# Mutating a minibinder against a crayfish chitin-binding protein

A phenylalanine on a loop, flanked by a glutamate and a proline, marked one end of the binding site on the target, a chitin-binding type-2 domain-containing protein from Cherax quadricarinatus.

Target sequence: MASQALEPRSTARKMRTCFLLVTGTLLAAAATTQKPPTLCPEEVSALCPPELGEFPELYAFPDDCSKFCKCSYDGLAWEKQCPGTLLWDDDLKTCNYPENVDCGTRPVP

Starting binder, 64 residues: RREEVERKLAGSDPEGAAALAQHMGEQFEDLVEWTYRKNGGSITEEQIERIENHLLSKALAVPQ

A model of the two together, with the target as the first chain:
């Protein structure tokens, strides 16, 4: 069964290629500029659940509306940056156009 | 400068659309890795499809 799960390389390749084309992640070639990981504030990490859900929990970054926090396997949240001028929409749990985002008390950089 | 002109000509904000697409691609890679690790080093086509559907639902919620 594991070998058959790996057999769909062409299917996984298509999906990755499709997502890469849609996302414009030609930045994957430019992604050779890798940032070191940075922890989110402890108050955000405290929100991460002790059991892993189907998907990682995502939270707002308190001091920068252009960033968000992603929970990891160790119960800590790690800082992520919205690309371009996008801001974190904590209602939809995704980076969104600035005109659609209510940053609340979070500064816009 | 040129950036101001490009913003006006874009009308639909093509730089913003590219940024959103980049975000969705980054989320896809993160969710594949998350699922892979959670399953002890494997991922199935069904799990990839669930990731794609999850991200598509988010992308459709963002007004264009």
């Amino acid at each position: 069964m594991a070998s058959q799960a790996l057999e769909p390389r062409s299917t996984a390749r298509k999906m990755r290629t499709c997502f890469l084309l849609v996302t414009g992640t030609l930045l994957a070639a430019a992604a050779t500029t890798q940032k070191p990981p940075t922890l989110c504030p402890e108050e955000v990490s405290a929100l991460c659940p002790p059991e892993l859900g189907e998907f990682p929990e995502l939270y707002a970054f308190p001091d920068d509306c252009s960033k968000f926090c992603k929970c990891s396997y160790d119960g800590l949240a790690w800082e992520k940056q919205c690309p371009g001028t996008l801001l974190w929409d904590d209602d939809l749990k995704t980076c969104n156009y600035p005109e659609n985002v209510d940053c609340g008390t979070r500064p816009v950089p | 400068r040129r950036e101001e002109v490009e913003r006006k000509l874009a009308g639909s904000d093509p730089e913003g659309a590219a940024a959103l697409a980049q975000h969705m691609g980054e989320q896809f890679e993160d969710l594949v890795e998350w699922t892979y690790r959670k399953n002890g080093g494997s991922i199935t086509e069904e799990q990839i499809e669930r990731i794609e559907n999850h991200l598509l639902s988010k992308a459709l919620a963002v007004p264009q």

That phenylalanine, target F55, met binder L31 and W34 on helix 2 and H54 on helix 3. Every structure and outcome described here was predicted by computation, and none was measured in an experiment. Each design was built from, and compared with, the best one so far, called the working design.

## Design 1: H23I, E26H and R37V

On helix 2, binder H23 lay against target F68, P83 and C95 and hydrogen-bonded to T94 and the C95 backbone. Binder E26 grazed target Q81 and P83, while binder R37 rested on target Y73.

With these mutations swapped in, the binder was predicted to be far weaker, so the starting design stayed. I23 touched target P83, L86 and C95 but lost F68 and both hydrogen bonds. H26 had no steady contact, V37 kept target Y73, and the binder shifted. Losing the ring at position 23 may have mattered, though no mutation was isolated.

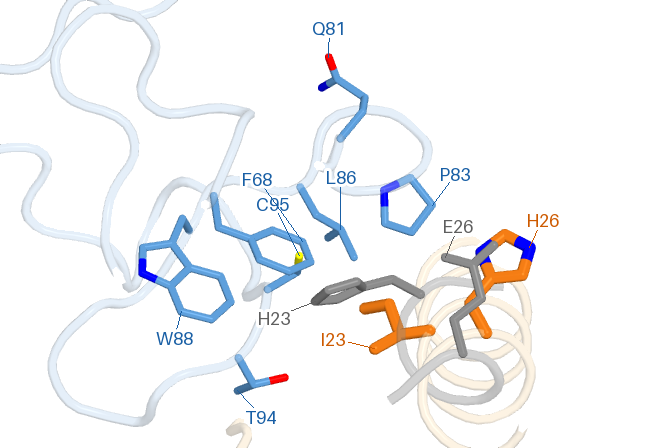
H23I and E26H near target F68, P83, T94 and C95, with old side chains gray, new ones orange and target residues blue. These views use one predicted model apiece and draw its polar contacts as dashes; the text goes by what most predictions agree on, which may be fewer bonds.

## Design 2: G16R, A18R and D30E

Also on helix 2, G16 brushed target L86 and Y97, A18 had no steady partner, and D30 formed salt bridges with target K70 and K80.

Put simply, the modelled binder stuck more tightly, and all three mutations were kept. R16 lay against target Y97 and formed a salt bridge with E99, while R18 stayed free. In the shifted pose, E30 touched target K70 but bridged only K80, and binder L20 lost its contacts. The new charge pair was a plausible, unproven source of the gain.

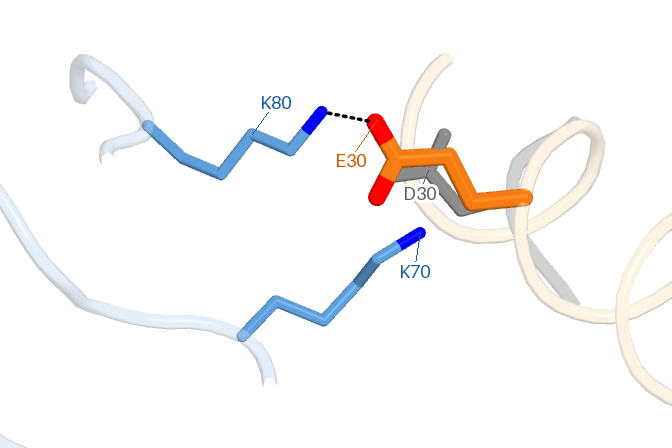
D30E beside target K70 and K80.

## Design 3: R1Q and S12Q

Both positions lay in binder loops. R1 had no lasting contact, and S12 skimmed target Y97.

Given these mutations, predicted binding rose, and both entered the working design. Q1 remained free, but the longer Q12 leaned on target Y97 and hydrogen-bonded to it. That reach may have helped, as may removing the charge at position 1.

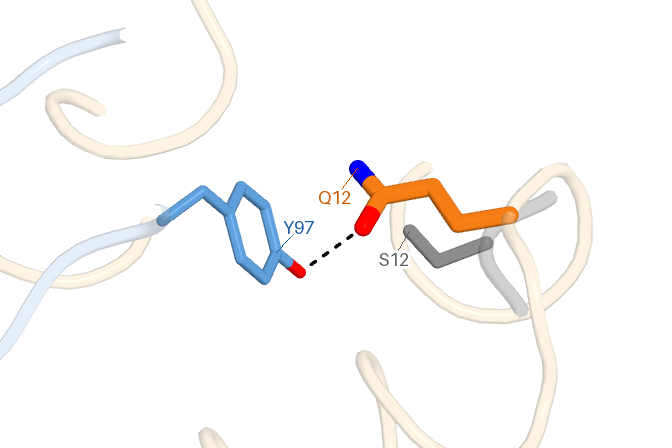
S12Q beside target Y97.

## Design 4: E29L, L31F and H54A

On helix 2, E29 had no steady contact and L31 sat against target F55 and P56. Binder H54 met the same phenylalanine from helix 3.

Carrying these mutations, the binder was expected to attach about as firmly, and they were not kept. F31 additionally reached target L58, A54 still touched target F55, and L29 found no partner. The patch may have tolerated different sizes, or opposing effects may have cancelled.

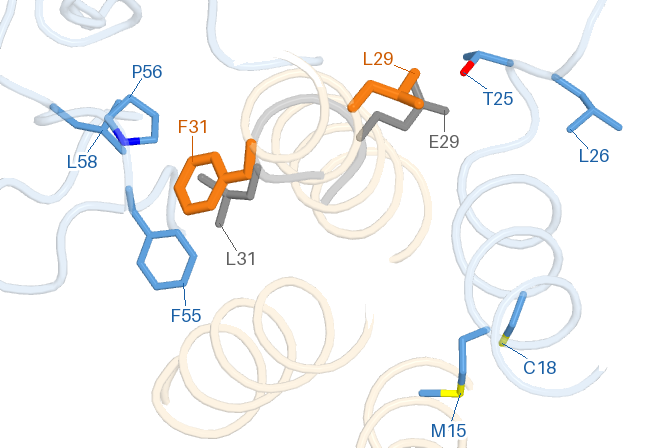
L31F and E29L with target residues including F55, P56 and L58.

## Design 5: G25M and K58D

G25, on helix 2, had no steady partner. K58, on helix 3, lay along target K93 and T94 and hydrogen-bonded to the K93 backbone.

Introducing the pair lowered predicted binding, and it was dropped. M25 reached target M15, but D58 lost contact and binder A61 left target L92. Aspartate is short and cannot donate a hydrogen bond as lysine does, which could explain the loss.

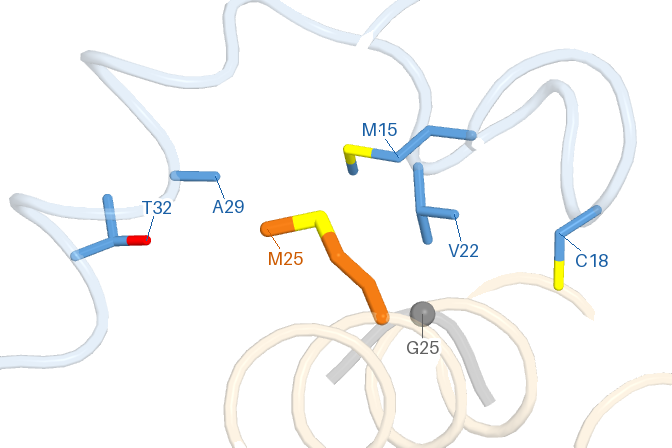
G25M with target residues including M15, C18 and V22.

## Design 6: H23M and E26L

Binder H23 still touched target F68 and P83 and hydrogen-bonded to T94 and C95. Binder E26 only skirted target Q81 and P83.

The binder with these mutations was expected to bind less avidly than the working design, which stood. M23 kept the packing partners without the hydrogen bonds, and L26 had no steady contact. The binder moved, and its A19 left target P83. A flexible chain was perhaps a poor substitute for a flat ring.

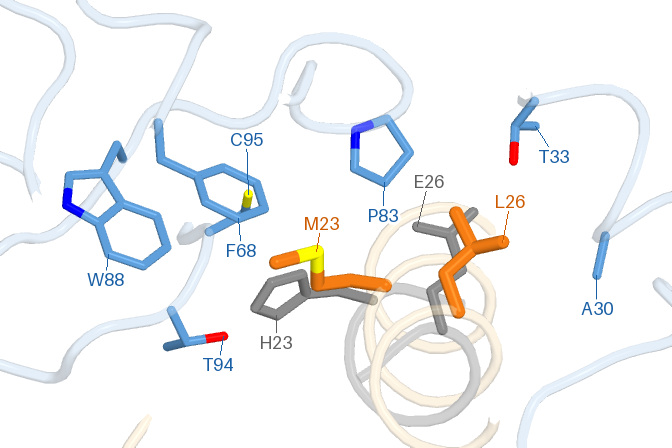
H23M and E26L with target residues including F68, P83, T94 and C95.

## Design 7: A21M, K58M and A61P

A21, on helix 2, grazed target V22. On helix 3, K58 held target K93 and T94, and A61 touched target L92.

Swapping these in left a far weaker predicted binder, and none was retained. M21 brushed target C18. M58 and P61 kept their neighbours, but the hydrogen bond to target K93 vanished, the pose changed, and binder Q12 lost target Y97. Both the missing lysine amine and proline's tendency to distort helices could have contributed.

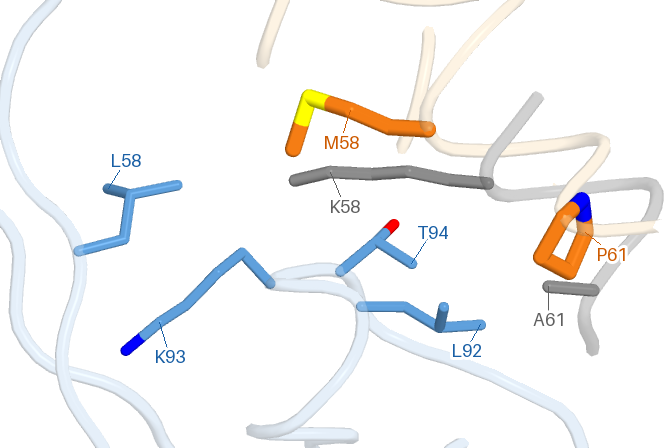
K58M and A61P with target L58, L92, K93 and T94.

## Design 8: H23W, I51F and L56W

Binder H23 sat among target F68, P83, T94 and C95. On helix 3, I51 lightly touched target F55, and L56 rested on target F19.

In short, the three aromatics made the modelled binder stick far less tightly and were discarded. W23 hydrogen-bonded to target T94 and added W88, F51 pressed on target F55, and W56 added target V22 and T23. However, the binder shifted, losing the packing of K58 on target K93 and A61 on target L92. The added bulk may have pried helix 3 away.

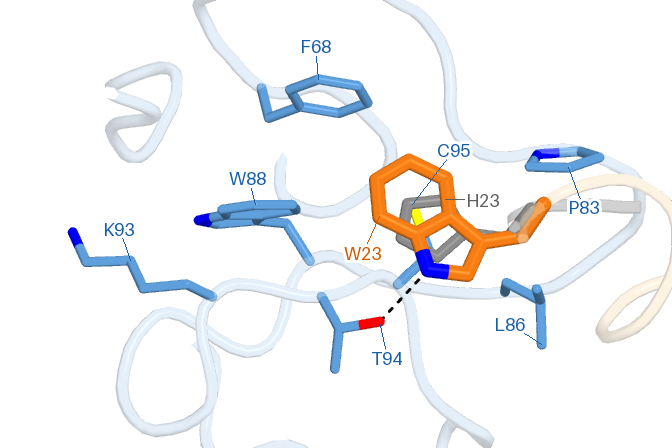
H23W among target residues including F68, P83, W88 and T94.

## Design 9: E6L

E6, on helix 1, had no lasting contact with the target.

Computed binding stayed about level, and the working design kept its glutamate. L6 found no steady partner either, which probably explained the indifference.

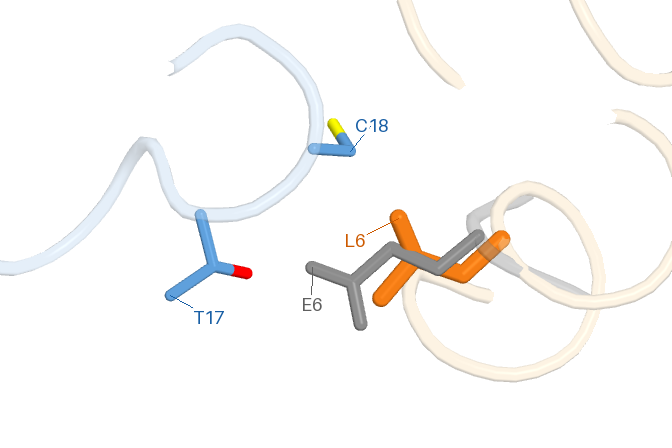
E6L with target T17 and C18.

## Design 10: R2W and A17L

R2, on helix 1, had no steady contact, while A17, on helix 2, skimmed target Y97.

Carrying both mutations, the binder was predicted to attach less firmly, so neither was kept. W2 settled on target M15, and L17 made no lasting contact. These small changes did not clearly explain the decline.

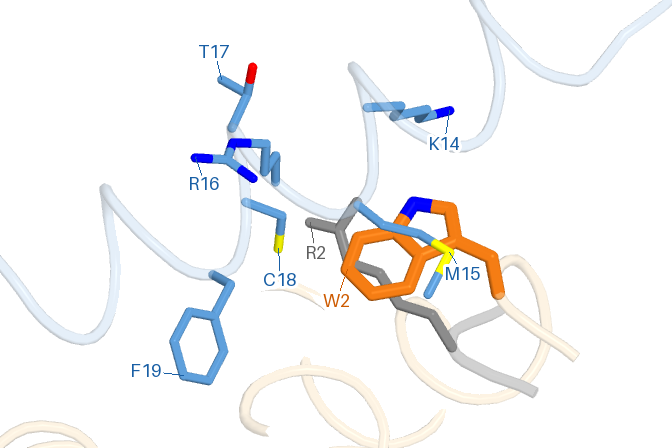
R2W with target residues K14 through F19.

## Design 11: E6L, Q12S and H23F

Binder E6 was free, Q12 hydrogen-bonded to target Y97, and H23 made its two hydrogen bonds beside target F68 and P83.

Introducing the trio left predicted binding roughly intact, and the working design was unchanged. L6 touched target V22, and S12 only grazed target Y97. F23 fitted against target F68, P83, T94 and C95 without hydrogen bonds. A modestly sized ring may therefore have mattered more than those bonds, although the accompanying mutations blurred the comparison.

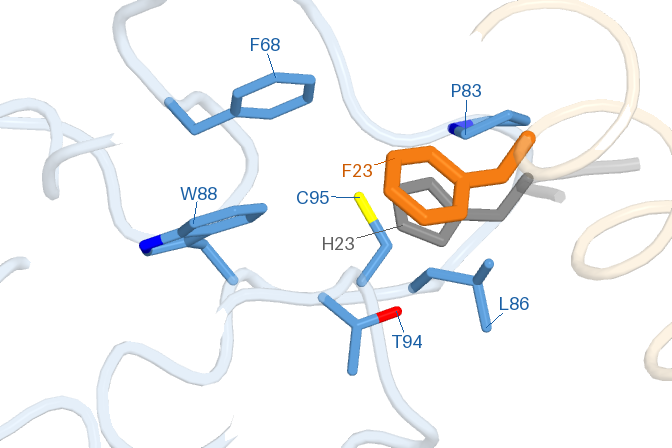
H23F among target residues including F68, P83, T94 and C95.

## Design 12: P63L

P63, at the end of helix 3, made only glancing contact with target Y97 and N100.

The binder with P63L was expected to bind far more avidly, and it became the working design. L63 itself merely brushed target Y97, which gained a backbone hydrogen bond from binder R16 and lost its bond and packing with binder Q12. The contacts did not explain so large a gain. Leucine may have let the helix end more regularly than proline did.

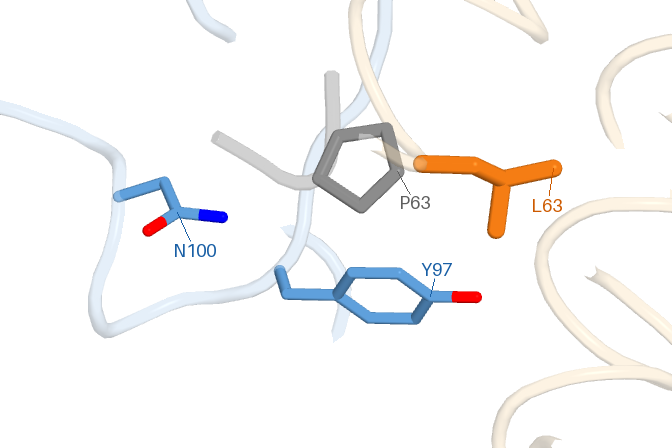
P63L beside target Y97 and N100.

## Design 13: R16H

Binder R16 lay on target Y97, made a backbone hydrogen bond to it, and paired with target E99.

With histidine swapped in, the binder ended up weaker in the prediction, so arginine stayed. H16 preserved both interactions with target Y97 but lost the salt bridge. This single mutation suggested that arginine's length and positive charge were what counted.

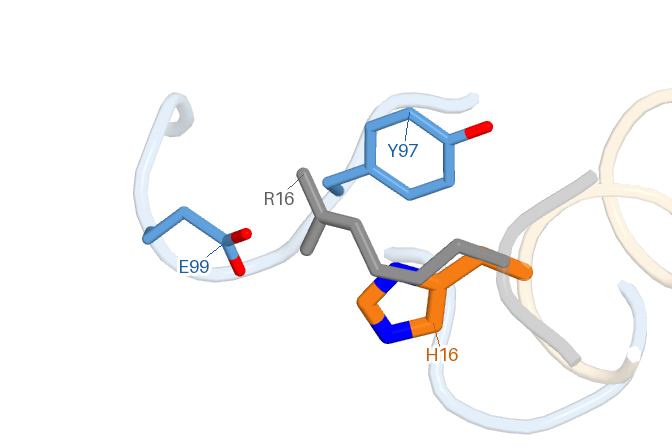
R16H beside target Y97 and E99.

## Design 14: I48L

I48, on helix 3, had no steady partner on the target.

Put simply, the modelled binder stuck much as before, and I48L was not adopted. L48 reached target M15, but that hydrophobic contact apparently added little.

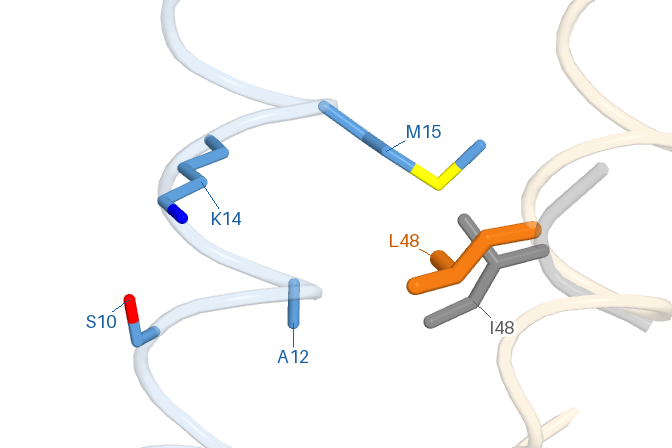
I48L with target S10, A12, K14 and M15.

## Design 15: I51E

I51, on helix 3, just reached target F55.

Given I51E, predicted binding dropped, and isoleucine was retained. E51 had no lasting contact, the binder moved, and its K58 slipped off target T94. A charge near the hydrophobic patch may have unsettled the seating of the helix.

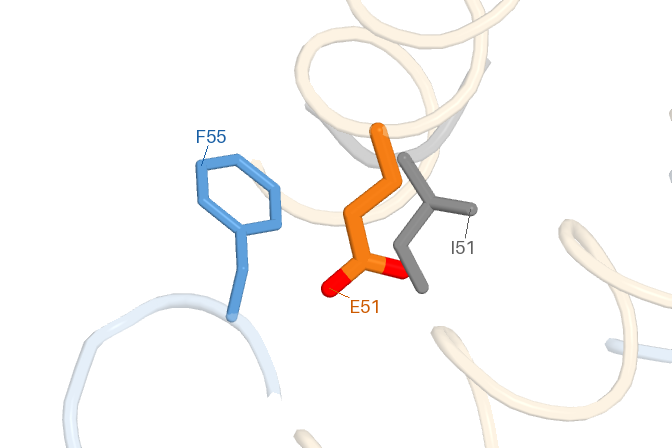
I51E beside target F55.

## Design 16: E6L and Q12S

Binder E6 remained free, and Q12 by now only grazed target Y97.

Carrying this pair, the binder was expected to attach with about equal firmness, so the working design stood. L6 met target V22, and S12 had no steady contact. As the pose shifted, target Y97 gained packing from binder L63 but lost binder L20 and the R16 backbone bond, perhaps an even trade. The result also suggested that H23F had been roughly neutral in design 11, though the backgrounds differed.

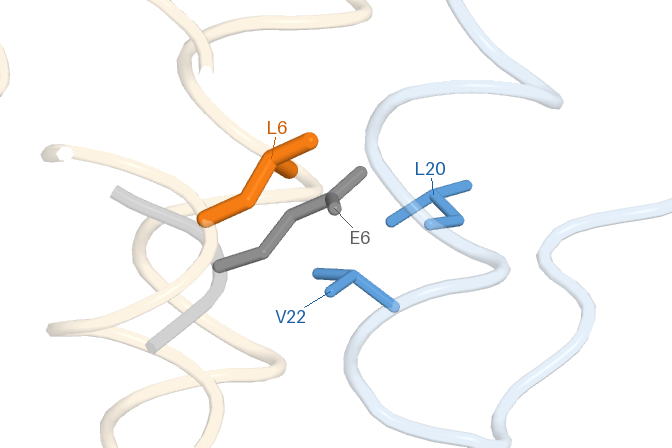
E6L with target L20 and V22.

## The final design

Design 12 was the best overall, with far stronger predicted binding than the start and a confidently modelled interface. It carried R1Q, S12Q, G16R, A18R, D30E and P63L.

Final sequence: QREEVERKLAGQDPERARALAQHMGEQFEELVEWTYRKNGGSITEEQIERIENHLLSKALAVLQ

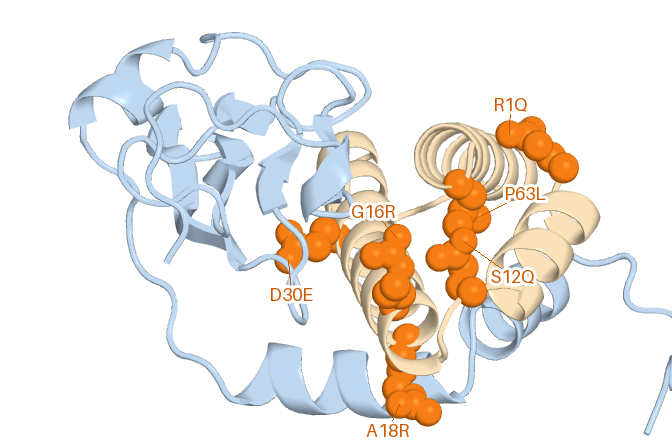
The whole final complex, with the target pale blue, the binder pale orange and side chains that differ from the start as orange spheres.

## What the predictions favored

Helix 2 carried most of the interface. The predictions favored a long, positive side chain at position 16 to span target Y97 and E99, and a compact ring at 23, histidine or possibly phenylalanine, against target F68, P83 and C95. An acid at 30 paired with target K70 and K80 in the final model, and a hydrophobic residue at 31 covered target F55 and P56. Binder W34 engaged the target's L52 to P56 loop, S72 and Y73, although it was never varied.

On helix 3, the favored design kept the unvaried R50 opposite target E54, isoleucine at 51, and lysine at 58 to bond with the target K93 backbone. Leucine in place of proline at 63 gave the clearest predicted gain from a single mutation.

The predictions disfavored histidine at 16 and glutamate at 51. They also disfavored combinations that put an aliphatic residue at 23, replaced K58, placed proline at 61, or added several bulky aromatics. No design was predicted to improve when it gained a hydrophobic contact with target M15 or V22.